Engineer: The target is an integron gene cassette protein from Streptomyces: MATYLALFDDSSTPCRIEPSALTPVLQDIWADTVIDPTIRSEARGFTWSFQTSCGSAETYLHTDGTCLYIDAALTDAAQIACIFRDCVPGSIEVIFCDQGYNFDLVITPDTTPAELIGKADALP

The starting binder is a nanobody: QLQLVESGGGLVQAGGSMRLSCAASGTFSFRFMGWHRQAPGKQRELVAKIIGKRPFFDDSVKGRFTISRDNTKNTVYLQMNSLKVEDTAVYYCAARLRGDNNTWYWGQGTQVTVSS

A model of the two together, with the target as the first chain:
């Protein structure tokens, strides 16, 4: 079960993120990134796994290309969410939230991982 | 002020179905809408939410409940099938406005009671 999500609504402006947009960026940051291209469910359309200074991290893309599921510590999840944001056209609102929906935050094209972490930590 | 008005609650036998509706006053652009529930003595918990076309469900209701949204009417619907006694709760409509990061808007709640 993923801890965090980064997602957008494609109903007004069609948009779909392909794994090829994310893979080279993730591999550049985490050279040990392992990919699993197997569709395991609608939510697990393509999976990346890697090690960070915070431990094991896993992220996976929904088959419709609009939702990235992130199972990682908040610091890594914020970085991954900003990477996802950078793949999405700036006119489309991208949301960072937890799976329990205790918080949600807009990621703008100018939002940094540090800002996102700060906002998430400040929420009740 | 935005108001969310739930309708459709009531009493139903186990195995039955019920449909809840939630209409928002005014003309607002919603980031997402959803449903939470609170059983006596328990914390309010997420049941389902919808962002665009993408539904998310608590594991306890997956496969039994569906959620849909009509953006032109600012209305969200919860279809509850195969109801169980443990689904008994007050069901609250919830929403977040586009451009507002920190404010939840809640309905008054509607009681759903599932009898065995």
């Amino acid at each position: 079960m993923a801890t965090y999500l980064a997602l957008f609504d494609d109903s007004s402006t069609p948009c779909r993120i392909e794994p090829s947009a994310l893979t080279p960026v993730l591999q550049d940051i985490w050279a040990d990134t392992v990919i699993d291209p197997t569709i395991r469910s609608e939510a697990r359309g393509f999976t990346w796994s890697f090690q960070t200074s915070c431990g094991s991290a896993e992220t996976y893309l929904h088959t419709d290309g609009t939702c990235l599921y992130i199972d990682a510590a908040l610091t890594d999840a914020a970085q991954i969410a900003c990477i996802f944001r950078d793949c999405v056209p700036g006119s489309i609102e991208v949301i960072f939230c937890d799976q329990g929906y205790n918080f949600d935050l807009v990621i703008t094209p100018d939002t940094t991982p540090a800002e996102l972490i700060g906002k998430a930590d400040a929420l009740p | 002020q935005l108001q969310l008005v739930e309708s459709g609650g009531g009493l139903v036998q186990a195995g039955g179905s019920m449909r809840l509706s939630c209409a928002a006053s005014g003309t607002f652009s919603f980031r997402f809408m959803g449903w939470h529930r609170q059983a006596p003595g328990k914390q309010r918990e997420l049941v389902a939410k919808i962002i665009g076309k993408r539904p998310f469900f608590d594991d306890s209701v997956k496969g039994r409940f569906t959620i849909s949204r009509d953006n032109t009417k600012n209305t969200v619907y919860l279809q509850m099938n195969s109801l169980k006694v443990e689904d008994t709760a007050v069901y609250y409509c919830a929403a977040r406005l586009r451009g507002d990061n920190n404010t939840w808007y809640w309905g008054q709640g509607t009681q759903v009671t599932v009898s065995s």

What is the site like?

Analyst: Target strands supply hydrophobic Leu5, Leu7, Cys67, Ile95 and Cys97, and a loop adds Tyr101. The site also holds acidic Asp9, Asp10, Asp64, Glu93 and Asp104. Every structure and binding outcome here is computed rather than measured. Numbering is sequential along each chain, with no antibody scheme.

Engineer: The first step changes Asn101 to Asp in the binder's CDR3. What happens?

Analyst: The starting design cannot be placed reliably, so the asparagine's contacts are unknown. The variant is predicted to bind better and becomes the parent, the design that further changes build on. Asp101 makes no consistent contact at this stage, leaving the gain unexplained.

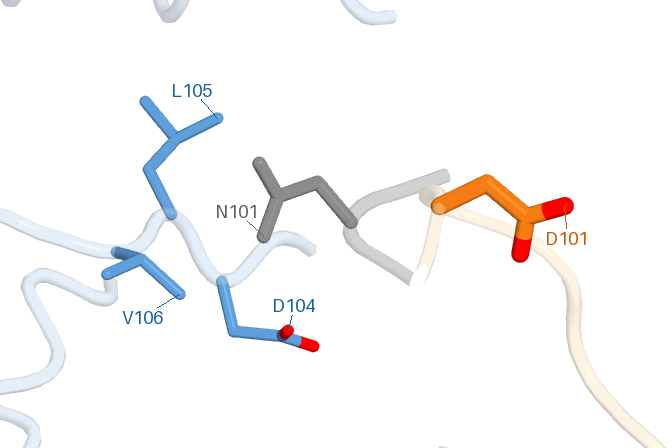
Asn101 to Asp, with the old side chain gray, the new one orange, and target Asp104, Leu105 and Val106 blue. These views use one predicted model apiece and draw its polar contacts as dashes; the text follows the consensus of the predictions, so the two can differ.

Engineer: What about Arg98 to Tyr, also in CDR3?

Analyst: Arg98 forms salt bridges with target Asp9 and Glu93. Predicted affinity decreases, so the parent stays. The variant has no dependable pose, plausibly because neutral tyrosine cannot replace that charge pairing.

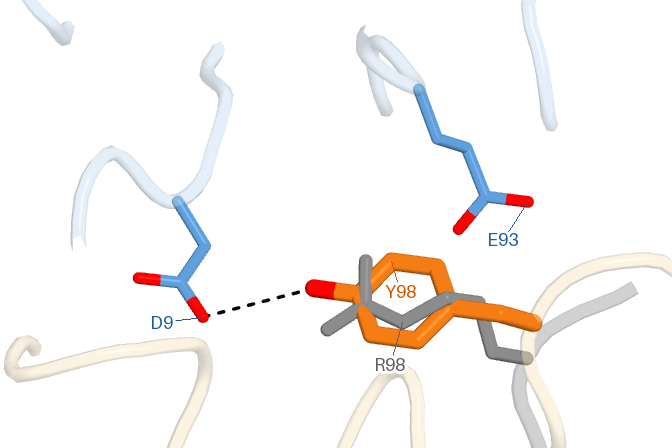
Arg98 to Tyr, with target Asp9 and Glu93.

Engineer: Suppose Arg31 to Asn in CDR1, Lys53 to Asp and Arg54 to His in CDR2, and Asn102 to Tyr in CDR3 come together?

Analyst: Arg31 pairs with target Glu93 and Asp104 and lies against Ile95. Lys53 pairs with target Asp10. Arg54 pairs with target Asp64 and contacts Leu7, His62, Thr66 and Cys67. Binder Asn102 has no regular partner. The set is predicted to be harmful and is dropped. Placement becomes uncertain, probably from losing positive charges that face acids, though no change is isolated.

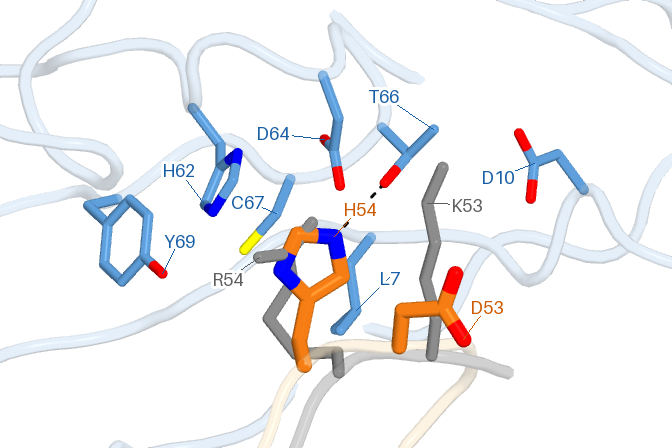
Arg54 to His and Lys53 to Asp, with target Asp10, His62 and Asp64.

Engineer: And Gly52 to Lys with Phe56 to Lys, in CDR2?

Analyst: Gly52 grazes target Asp9, while Phe56 rests on target Gln99 and Tyr101. The pair is predicted to bind worse and is discarded. No reliable pose emerges. Added positive charge may not make up for lost aromatic packing.

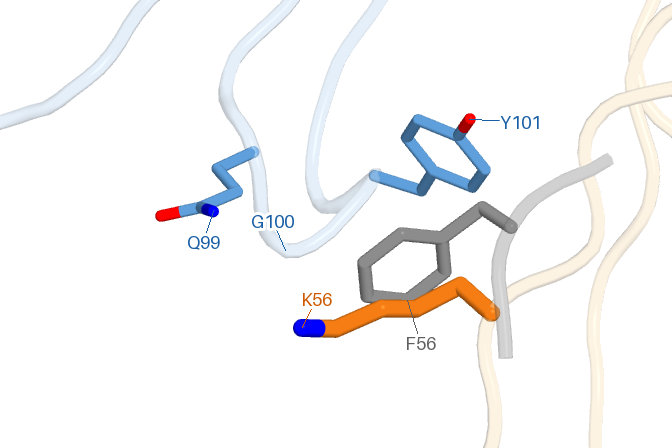
Phe56 to Lys, with target Gln99, Gly100 and Tyr101.

Engineer: How do Arg31 to Trp and Arg98 to Asn fare?

Analyst: Between them, these arginines bridge to target Asp9, Glu93 and Asp104. The predicted effect is negative, and both stay. The variant's position is unresolved, likely because neither replacement complements the acids.

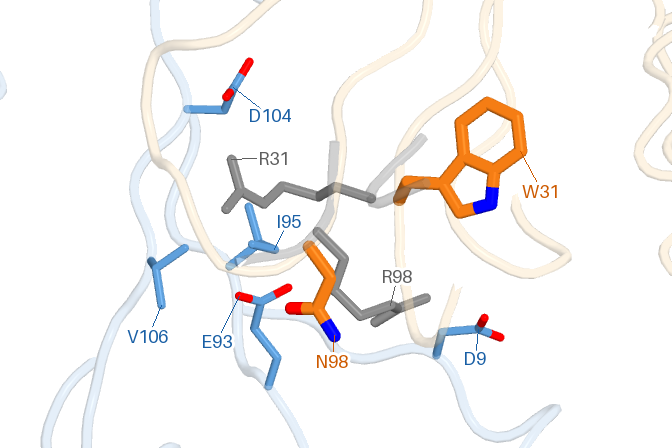
Arg31 to Trp and Arg98 to Asn, with target Asp9, Glu93 and Asp104.

Engineer: What of Ile51 to Leu and Gly52 to Phe, in CDR2?

Analyst: Ile51 sits against target Leu7 and Tyr101, and Gly52 only skims target Asp9. Predicted affinity increases, and both changes are kept. Leu51 retains those partners, while Phe52 covers target Leu7, Phe8, Asp9 and Ile95. Binder Phe32 and Arg54 also gain contact with target Tyr101. The ring probably fills space that glycine leaves empty, although the credit cannot be divided.

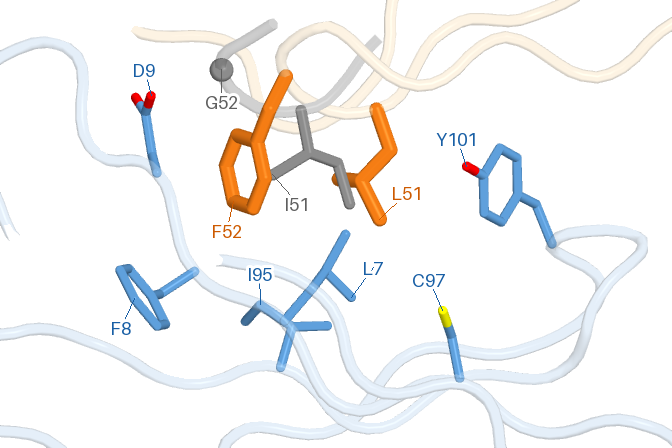
Gly52 to Phe and Ile51 to Leu, with target Leu7, Phe8, Ile95 and Tyr101.

Engineer: What does Asn102 to Pro do in CDR3?

Analyst: The asparagine has no lasting hold on the target. The change is predicted to be helpful and joins the parent. Proline has no hold either, but binder Arg31 now packs against target Asp104. A stiffer loop is one possible reason.

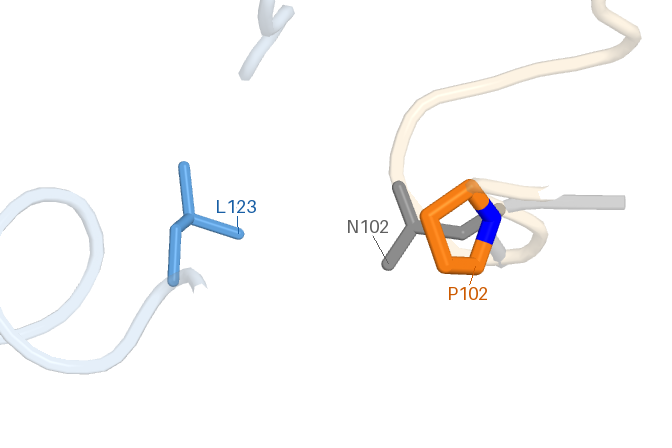
Asn102 to Pro, with target Leu123.

Engineer: Next come Lys49 to Ile and Leu51 to Ile in CDR2, with Gly99 to Glu in CDR3.

Analyst: Lys49 leans on target Tyr101 and hydrogen-bonds to its backbone and that of Gly100. Leu51 touches target Leu7 and Tyr101, and the Gly99 backbone bonds to target Asp104. This variant is predicted to bind worse, so the parent stands. Both isoleucines still pack, but those hydrogen bonds vanish, and Phe56 leaves target Gln99 and Gly100. These losses may outweigh the contacts gained elsewhere.

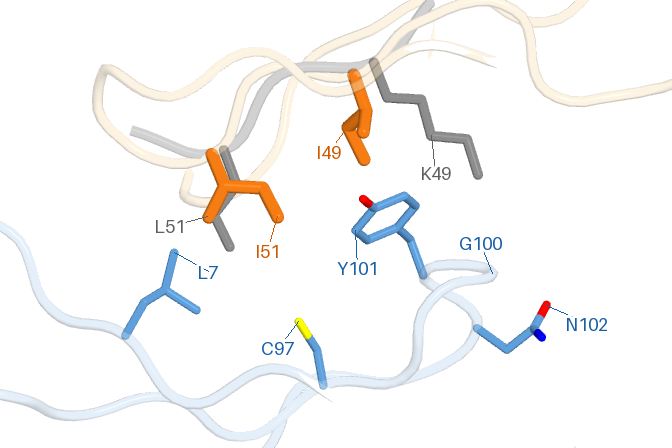
Leu51 to Ile and Lys49 to Ile, with target Leu7, Gly100 and Tyr101.

Engineer: How does Arg98 to Tyr behave on the current parent?

Analyst: Here Arg98 only brushes target Asp104. Predicted affinity decreases again, and arginine stays. Tyrosine just reaches target Asp9 and Glu93, while Arg31 comes off target Ile95. Positive charge may help near these acids even without a persistent salt bridge.

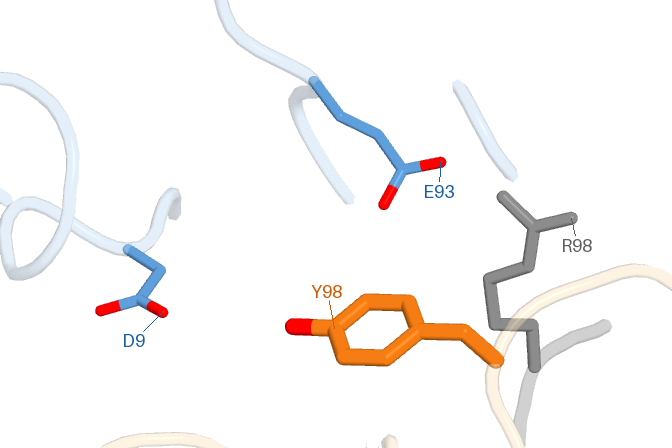
Arg98 to Tyr, with the old binder laid onto the new pose beside target Asp9 and Glu93.

Engineer: And Phe52 to Lys with Arg54 to Ser?

Analyst: Phe52 covers the target's Leu7 and Ile95 patch, and Arg54 engages target His62, Asp64, Thr66, Cys67 and Tyr101. The predicted effect is strongly negative, and neither change is kept. No trustworthy pose remains, perhaps because CDR2 loses so much packing at once.

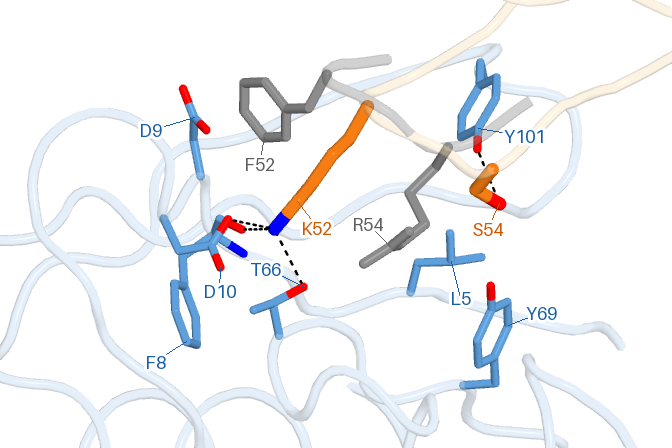
Arg54 to Ser and Phe52 to Lys, with target Phe8, Asp9, Thr66 and Tyr101.

Engineer: What about Phe30 to Ile and Phe32 to Ala in CDR1, plus Pro102 to Asn?

Analyst: Only Phe32 has steady partners, target Tyr101, Phe103 and Asp104. The combination is predicted to bind better and becomes the parent. Ala32 keeps just Tyr101, and binder Ile30 and Asn102 make no firm contact. Phe56 gains target Leu5 and Arg96 gains target Asp104, although some hydrogen bonds go. Removing bulk may let the binder settle differently. Proline is evidently dispensable in this combination.

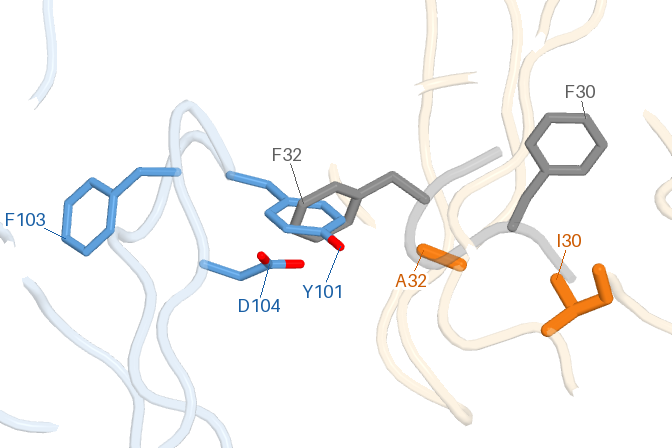
Phe32 to Ala and Phe30 to Ile, with target Tyr101, Phe103 and Asp104.

Engineer: What happens with Arg54 to Ile alone?

Analyst: Arg54 lies along target Leu7, His62 and Cys67, pairs with Asp64 and hydrogen-bonds to Thr66. Predicted affinity increases, so isoleucine carries forward. It keeps only Leu7 and Cys67, and Arg98 loses its bridge to target Asp9. Hydrophobic packing seems to matter most here, perhaps because arginine's polar bonds scarcely repay the cost of shedding water.

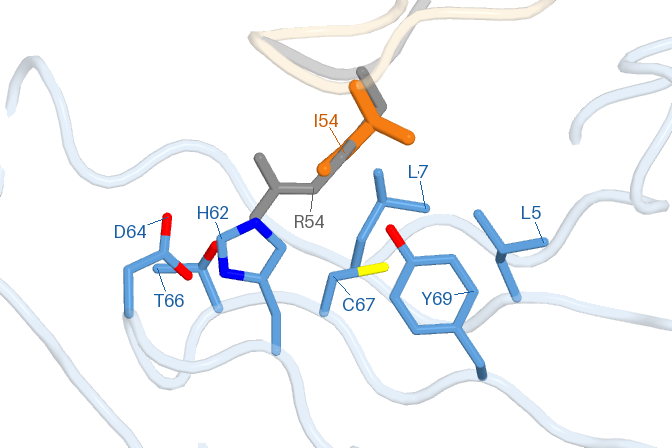
Arg54 to Ile, with target Leu7, His62, Asp64 and Cys67.

Engineer: Then Lys49 to Pro, Lys53 to Phe and Phe56 to Ala?

Analyst: Lys49 holds target Tyr101, Lys53 bridges target Asp10 and Asp64, and Phe56 spans target Leu5, Cys97 and Gln99 through Tyr101. The step is predicted to be very harmful and is dropped. The binder shifts. Pro49 touches Tyr101 without a hydrogen bond, Phe53 merely grazes target Asp9, and Ala56 hardly reaches target Tyr69. Lost charge pairing and ring packing probably both contribute.

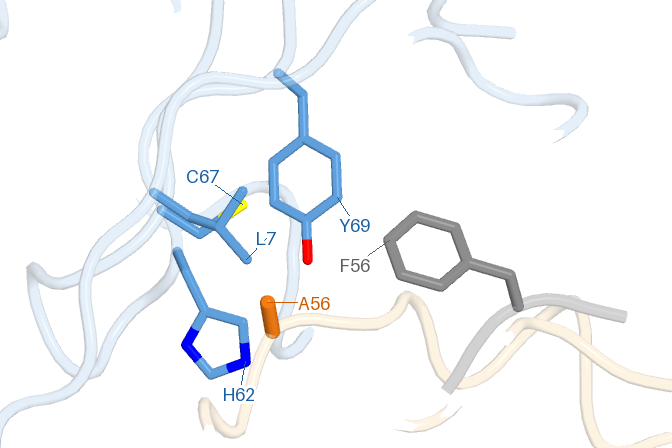
Phe56 to Ala, with the old binder laid onto the new pose beside target Leu7, His62, Cys67 and Tyr69.

Engineer: How about Leu51 to Ile, Lys53 to His, Ile54 to Phe and Arg98 to Asn?

Analyst: Leu51 and Ile54 together cover target Leu7, Cys67 and Tyr101. Lys53 pairs with target Asp10 and Asp64, and Arg98 with target Glu93. The variant is predicted to bind far worse, leaving the parent in place. Ile51 keeps its partners and Phe54 reaches more widely, but His53 only hydrogen-bonds to Asp64, and Asn98 skims Glu93. Phe56 also loses target Cys97 and Tyr101. The missing salt bridges are a likely cause.

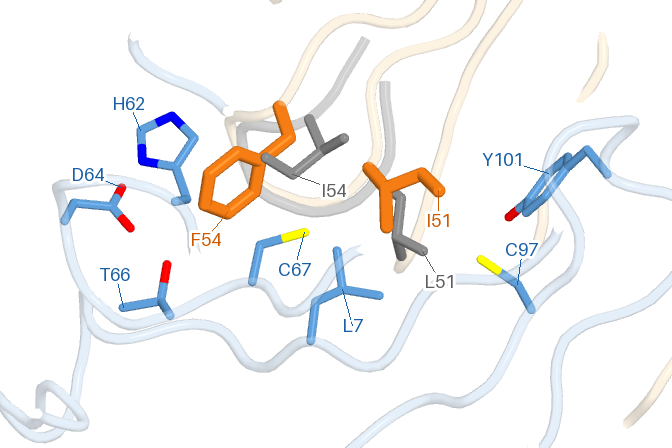
Ile54 to Phe and Leu51 to Ile, with target Leu7, His62, Cys67 and Tyr101.

Engineer: And Arg31 to Gln by itself?

Analyst: Arg31 bridges target Glu93 and Asp104 while resting on Ile95. Predicted affinity decreases sharply, so arginine stays. Glutamine only brushes Ile95 and Asp104, and the binder's hold on target Tyr101 loosens. This isolated change suggests that a long, positive side chain is needed between those acids.

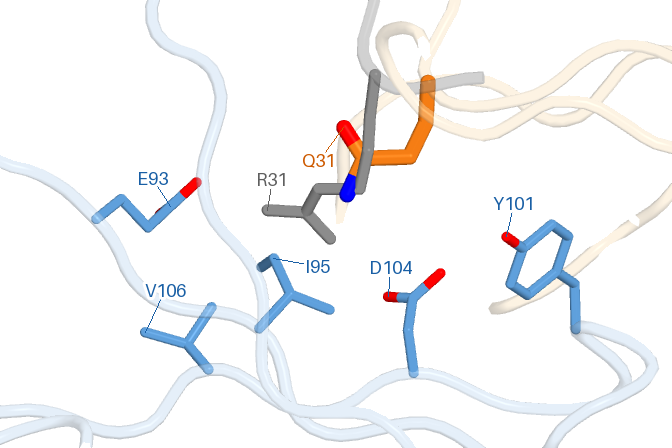
Arg31 to Gln, with target Glu93, Ile95 and Asp104.

Engineer: What follows from Phe52 to Tyr and Ile54 to Met, with Asp100 to Glu and Trp104 to Asp in CDR3?

Analyst: Phe52 covers target Leu7, Phe8, Asp9 and Ile95, and Ile54 meets target Leu7 and Cys67. Binder Trp104 touches target Tyr101, while Asp100 has no stable partner. The predicted effect is positive, and all are kept. Tyr52 and Met54 preserve the packing, and Tyr52 adds a hydrogen bond to target Glu93. Glu100 grazes target Val106, and binder Asp104 makes no regular contact. Arg98 moves its bridge to target Asp9, as the Gly99 backbone bonds to Glu93. This polar network may help, but no single change can claim the gain.

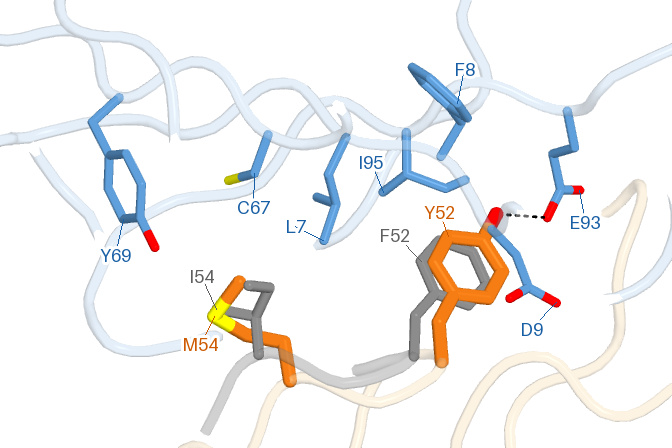
Phe52 to Tyr and Ile54 to Met, with target Leu7, Cys67, Glu93 and Ile95.

Engineer: What does Tyr52 to Leu do?

Analyst: Tyr52 combines packing around target Leu7 and Ile95 with its bond to Glu93. The change is predicted to be highly harmful and is rejected. Leucine retains target Leu7, Phe8 and Asp9 but misses Ile95 and Glu93. It appears too short to span the patch, and it lacks a hydroxyl.

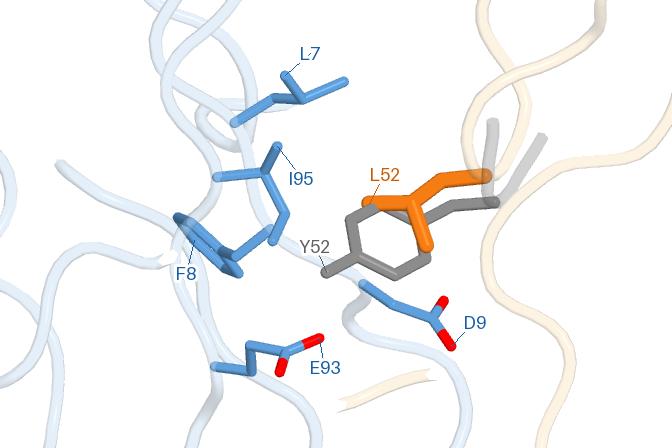
Tyr52 to Leu, with target Leu7, Phe8, Asp9, Glu93 and Ile95.

Engineer: And Leu51 to Phe?

Analyst: Leu51 nestles against target Leu7 and Tyr101. The variant is predicted to bind worse, so leucine remains. Phe51 trades Leu7 for target Asp104, Lys53 loses target Asp64, and Met54 loses target Cys67. The larger ring may displace its CDR2 neighbours.

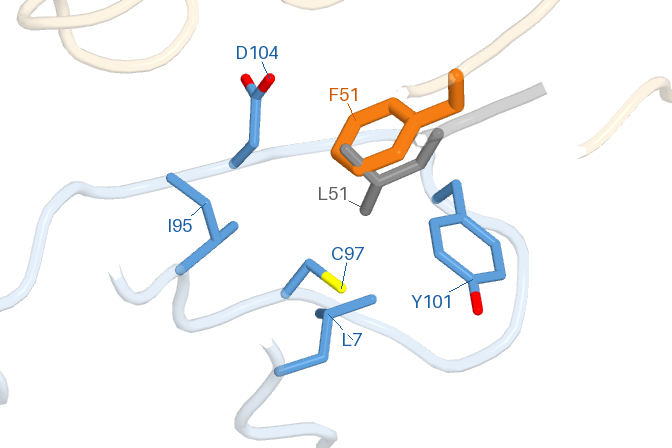
Leu51 to Phe, with target Leu7, Tyr101 and Asp104.

Engineer: Which design is best overall?

Analyst: The current parent, which is predicted to bind far better than the start and has a confidently modelled interface. It carries Phe30 to Ile, Phe32 to Ala, Ile51 to Leu, Gly52 to Tyr, Arg54 to Met, Asp100 to Glu, Asn101 to Asp and Trp104 to Asp.

Its sequence is: QLQLVESGGGLVQAGGSMRLSCAASGTFSIRAMGWHRQAPGKQRELVAKILYKMPFFDDSVKGRFTISRDNTKNTVYLQMNSLKVEDTAVYYCAARLRGEDNTDYWGQGTQVTVSS

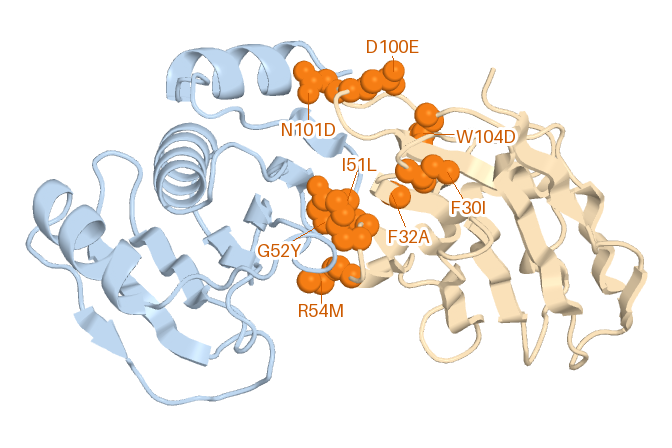
The final complex, with the target pale blue, the binder pale orange and side chains that differ from the start as orange spheres.

Engineer: What does this target want from a binder?

Analyst: The predictions favor hydrophobic CDR2 packing flanked by positive charges. That means an aromatic ring at 52 across target Leu7 and Ile95, leucine at 51, isoleucine or methionine at 54 against target Cys67, and Phe56 by target Tyr101, which Lys49 and Ala32 also touch. Among the charges, Arg31 between target Glu93 and Asp104 has the strongest evidence, followed by Arg98 near target Asp9 and Glu93. Lys53 faces target Asp10 and Asp64, though its support, like that for Lys49 and Phe56, comes from combined changes.

In the final model, CDR3 adds Arg96 paired with target Asp104, binder Asn102 bonded to that residue's backbone, and Asp101 paired with target Lys119. The predictions disfavor neutralizing 31 or 98, removing the ring at 52 or 56, and crowding 51 with a ring. They favor positive charge at particular positions, since 54 does better with a hydrophobic side chain even with an acid within reach.